User: The target is a glutathione binding-like protein from Hyphomicrobiales. The site is a mostly helical surface with adjoining loops, and my binder is a nanobody.

Target sequence: MQPEGSTGRYRQQSWLNFIASELHKMYSPWLFHPEYGTQAQDVARQKIAERLGVVESHLAKSGPYLAGERFSAADAYLFTIVGWSAFTKVDLTAFPQLRAFMDRVGARPNVRAAMQAEGMKIAA

Starting nanobody: QVQLVESGGGVVQTGDSLMLSCTVSGHTFGIFWSGWFRQTPRKQREFVAAISRYGSVTIYGNSVKGRFTVSRDNAKNMVYLRMNSLKPEDTAVYFCAVGVMYSDYIPDPDEYNYWGQGTQVTVSS

How do they meet?

Reply: The complexes are computer models, so every structure and binding outcome here is predicted rather than measured. Numbering runs sequentially along each chain, without an antibody scheme.

The binder's CDR2 surrounds target D103, hydrogen bonding to it through S52, Y54, G55 and S56. In CDR1, F29 lies against target F87, E118 and I122, while F32 rests on the helix carrying D103. In CDR3, Y102 meets target A107 and R112.

User: Does F32V reduce the binder's affinity for the target?

Reply: Yes, predicted affinity decreases. The phenylalanine covers target D103, G106 and A107, whereas the valine variant has no reliable placement. A short, branched side chain may cover that shallow patch poorly.

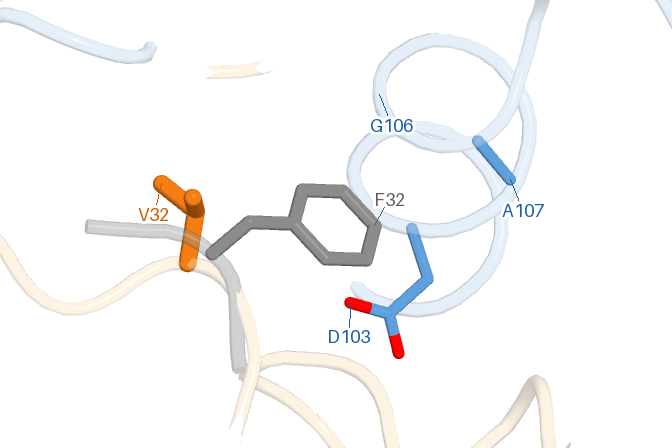
F32V beside target D103, G106 and A107, with the old side chain gray, the new one orange and target residues blue. Each close-up shows one of several predicted models, with close polar atoms joined by dashes; the description keeps to bonds found in a majority of the models.

User: Does F32P with Y102G do anything to binding at all?

Reply: Yes, it weakens modelled binding. Both rings that touch target A107 disappear, and no convincing complex emerges. Either edit could be responsible.

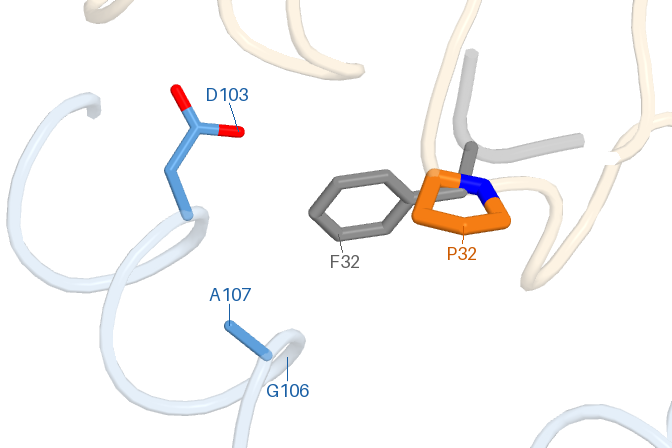
F32P beside target D103, G106 and A107.

User: What does S56V do to the strength of the complex?

Reply: Nothing notable is predicted. Valine gives up serine's side-chain hydrogen bond to target D103 but keeps the backbone one, and still touches target A100 and D103. The binder shifts, trading some contacts for others. The hydroxyl seems dispensable, and the starting design remains the current lead.

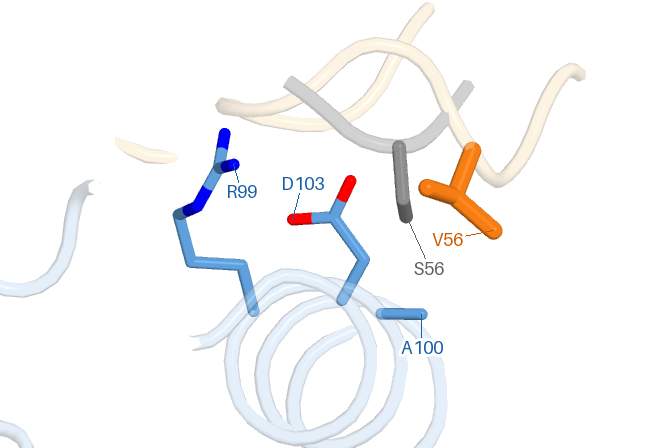
S56V beside target R99, A100 and D103.

User: Is the F32Y plus Y114N variant a poorer binder than the current lead?

Reply: Yes, it is predicted to be poorer, and its position is uncertain. Binder Y114 only grazes target A123, which casts suspicion on the new hydroxyl at 32, although Y114 might instead support CDR3's shape.

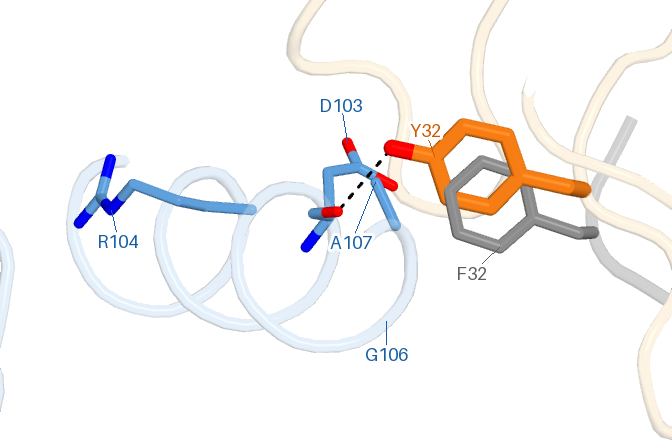
F32Y beside target D103, R104, G106 and A107.

User: So if I introduce F32L and S56L, does binding go down?

Reply: Yes, computed binding drops. Leucines replace a flat ring and a hydroxyl that both contact target D103. Without a dependable pose, I cannot say what either leucine does.

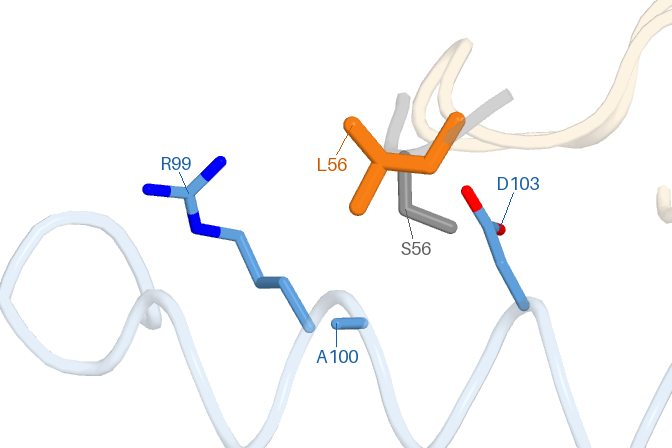
S56L beside target R99, A100 and D103.

User: Does F32Y with Y54N reduce affinity?

Reply: Yes, affinity is expected to fall, and the binder finds no clear placement. Its Y54 normally spans target L92, R99, M102 and D103, a surface that small, polar asparagine probably cannot cover. F32Y may also contribute.

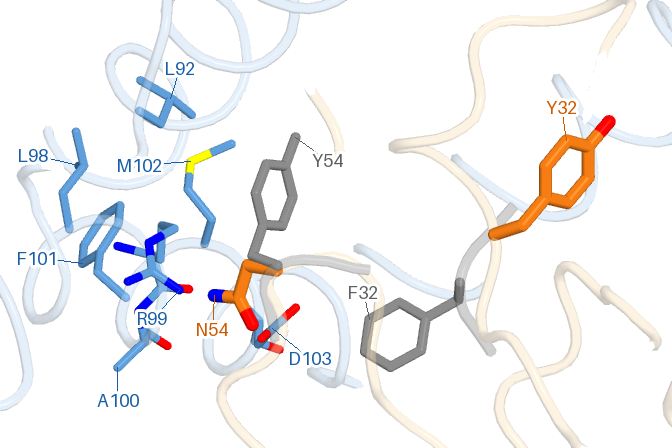
Y54N and F32Y laid onto the earlier pose, near target L92, R99, M102 and D103.

User: Do S56W and Y114M do anything to binding?

Reply: Yes, they weaken it in the prediction, leaving the pose unresolved. Tryptophan may fit awkwardly where serine meets target A100 and D103, but its effect cannot be separated from the methionine's.

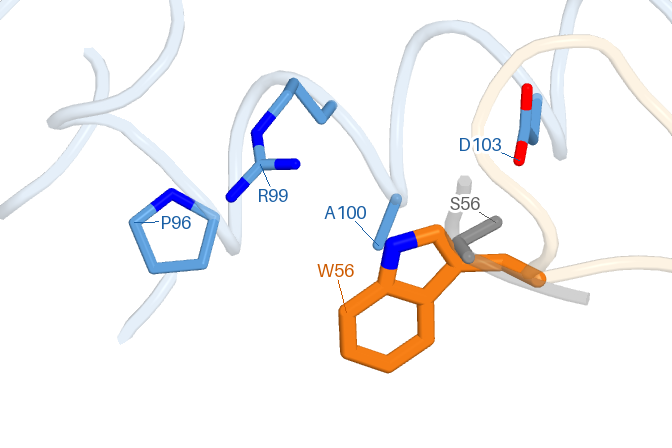
S56W beside target P96, R99, A100 and D103.

User: What does Y54Q alone do to the complex?

Reply: It is predicted to weaken it, with no trustworthy pose remaining. Tyrosine's hydrogen bonds to target R99 and D103 involve backbone, so the likelier loss is its broad ring against target L92 and M102.

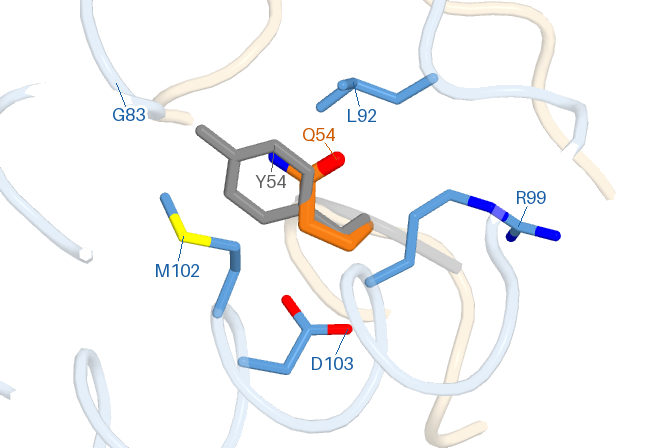
Y54Q laid onto the earlier pose, near target L92, R99, M102 and D103.

User: Is the G55V variant a poorer binder than the current lead?

Reply: Yes, it is modelled as poorer and cannot be placed reliably. Binder G55 makes a backbone hydrogen bond to target D103. Valine may crowd this turn or resist a backbone shape that glycine adopts easily.

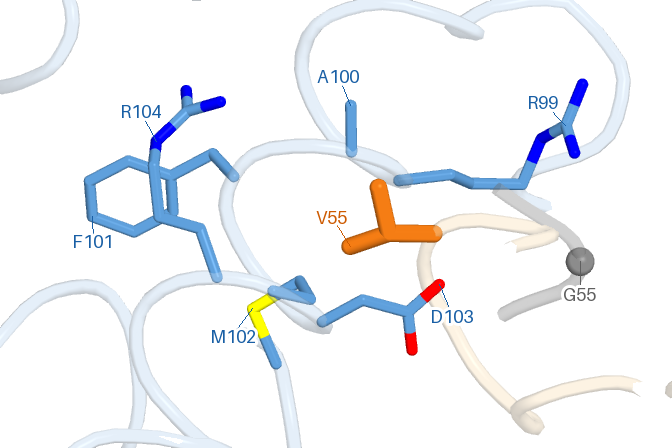
G55V laid onto the earlier pose, near target R99, A100 and D103.

User: If I introduce F32K, does binding go down?

Reply: No, predicted binding holds steady. Lysine makes no lasting contact in place of the ring's, but the binder shifts. Its W33 reaches target A107, V57 reaches target D103, and Y102 moves from target A107 to F79. These gains may offset the losses, so the ring is not indispensable in this design. The current lead is unchanged.

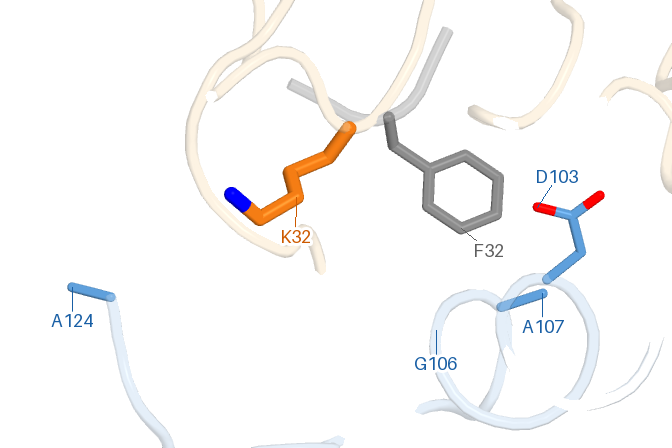
F32K with target D103, G106, A107 and A124.

User: Does S52A reduce affinity?

Reply: No, predicted affinity increases greatly. Serine's hydrogen bond to target D103 gives way to simple packing, and the binder resettles. Its W33 and V57 meet target A107 and D103, and its Y102 gains a backbone hydrogen bond to target R112. A few contacts go, including binder F29's with target E118.

Alanine may let CDR2 seat more comfortably, though similar shifts accompany the neutral variants, so contacts only partly explain the gain. This becomes the current lead.

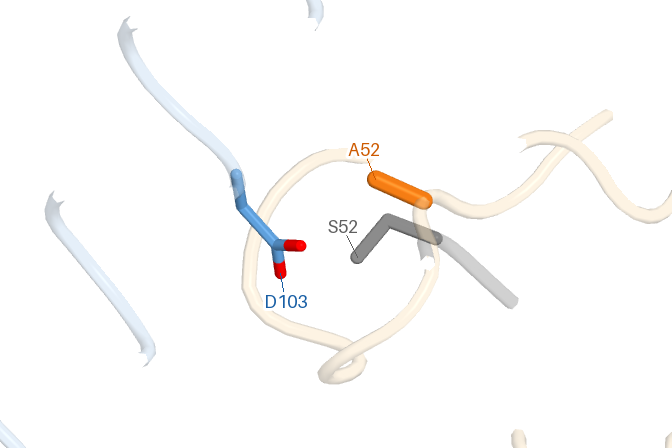
S52A beside target D103.

User: On that background, does F29E do anything to binding?

Reply: Yes, it strengthens computed binding and is carried forward. Glutamate lies against target A86 and F87, just as phenylalanine does after S52A. Binder Y102 trades packing on target R112 for F79, and binder D104 loses a salt bridge to R112. These contacts do not clearly explain the improvement.

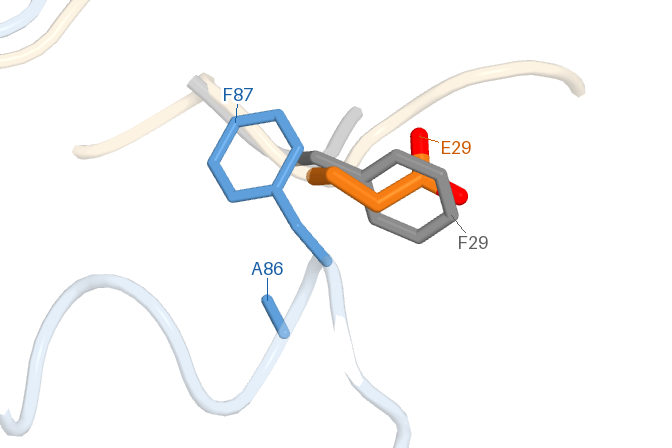
F29E beside target A86 and F87.

User: What do Y54V and Y102F do to the strength of the complex?

Reply: They weaken it sharply in the prediction, and no credible pose remains. Phenylalanine preserves the ring that meets target F79, whereas valine removes the one against target L92 and M102. Given Y54Q, position 54 is the likelier cause.

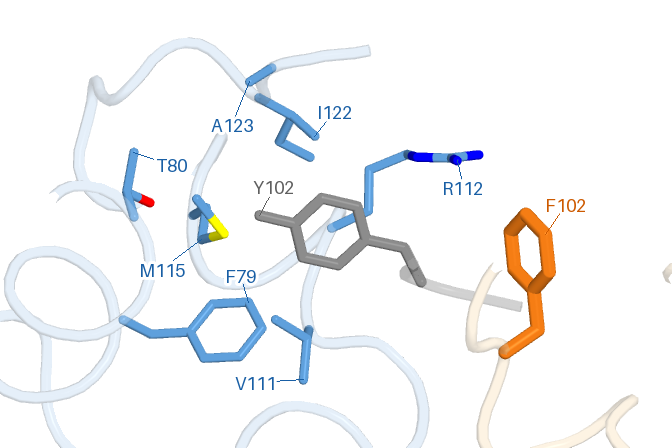
Y102F laid onto the earlier pose, near target F79, V111 and R112.

User: Is the S56Y plus Y102P variant a poorer binder than the current lead?

Reply: No, it is a better binder in the model, and both edits are kept. Binder Y56 loses serine's side-chain bond to target D103 but retains the backbone bond, adding packing and a hydrogen bond with target R99. Binder P102 keeps the contact with target F79, adds G106 and V111, and makes a backbone hydrogen bond to R112. Binder F32 also gains target F79 and M102.

Tyrosine's reach and proline's compact, rigid ring could both help, but neither is tested alone.

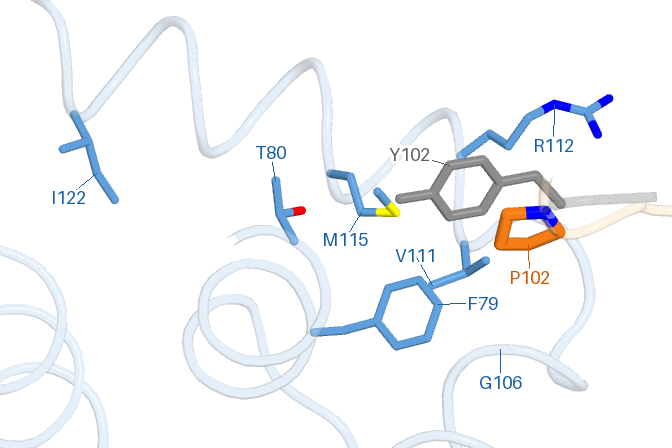
Y102P beside target F79, G106, V111 and R112.

User: So if I introduce F32S and V57L, does binding go down?

Reply: Yes, predicted binding drops steeply. Serine loses the ring's contacts with target F79, M102, D103 and G106. Leucine only brushes target D103 and A107, where valine sits against D103. Both losses of packing plausibly matter.

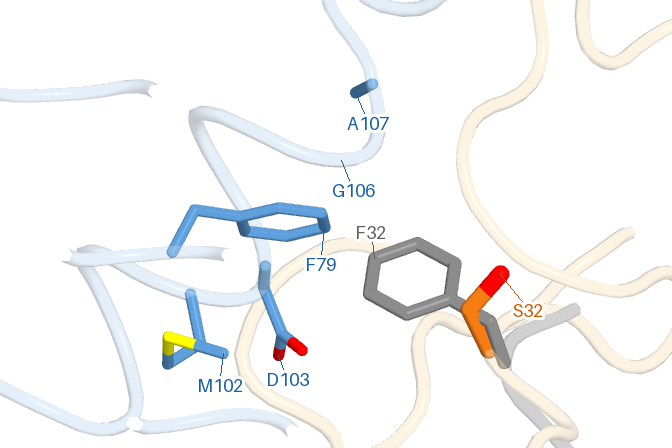
F32S beside target F79, M102, D103 and G106.

User: Do G30S and Y56A reduce affinity?

Reply: Yes, modelled affinity decreases. Binder position 30 hardly reaches target F87 either way. Alanine at 56 keeps the backbone bond to target D103 but loses target R99, and contacts with target M102 and V111 slip elsewhere. That suggests the tyrosine is useful, although G30S could also disturb its loop.

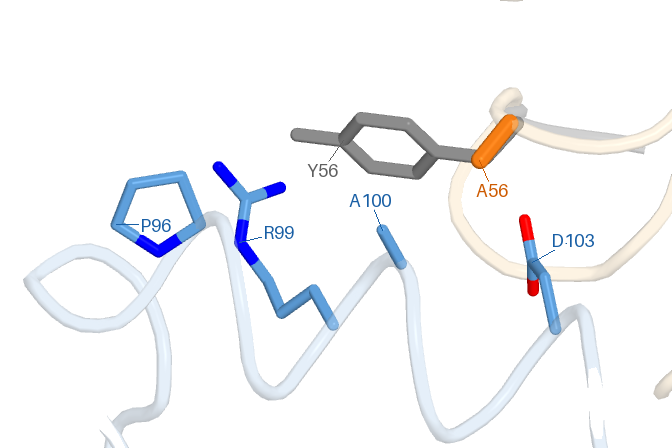
Y56A beside target P96, R99, A100 and D103.

User: Which design comes out best overall?

Reply: The one carrying F29E, S52A, S56Y and Y102P. It is predicted to bind far better than the start, with moderate confidence in its interface.

Final sequence: QVQLVESGGGVVQTGDSLMLSCTVSGHTEGIFWSGWFRQTPRKQREFVAAIARYGYVTIYGNSVKGRFTVSRDNAKNMVYLRMNSLKPEDTAVYFCAVGVMPSDYIPDPDEYNYWGQGTQVTVSS

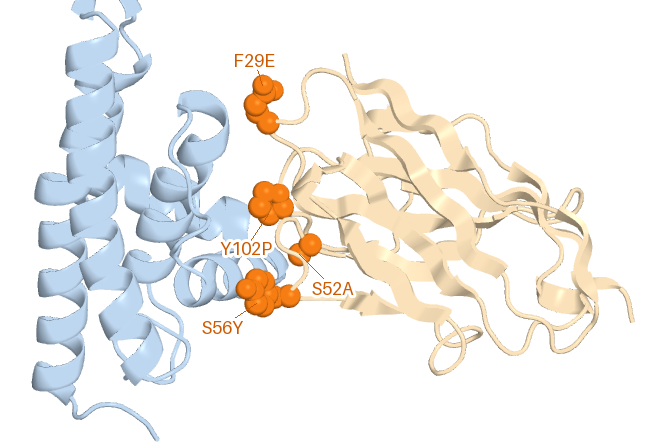
The final complex, with the target pale blue, the binder pale orange and side chains that differ from the start as orange spheres.

User: What does this target want from a binder?

Reply: The predictions favor a CDR2 that wraps target D103 in backbone hydrogen bonds from binder positions 53 to 56. That loop does best with alanine at 52, tyrosine at 54 against target L92 and M102, and glycine at 55. Tyrosine at 56, reaching target R99, is favored together with proline at 102 against target F79 and V111.

Around this core, binder F32, W33 and V57 supply packing, and glutamate is preferred to phenylalanine at 29. Binder D104 and E111 form salt bridges with target R112 in the final model, though neither is tested by an edit.

The predictions argue against replacing the ring at 54 or adding bulk at 55. They also favor leaving F32 alone, since only lysine is tolerated there, and only shown to be so in the starting design.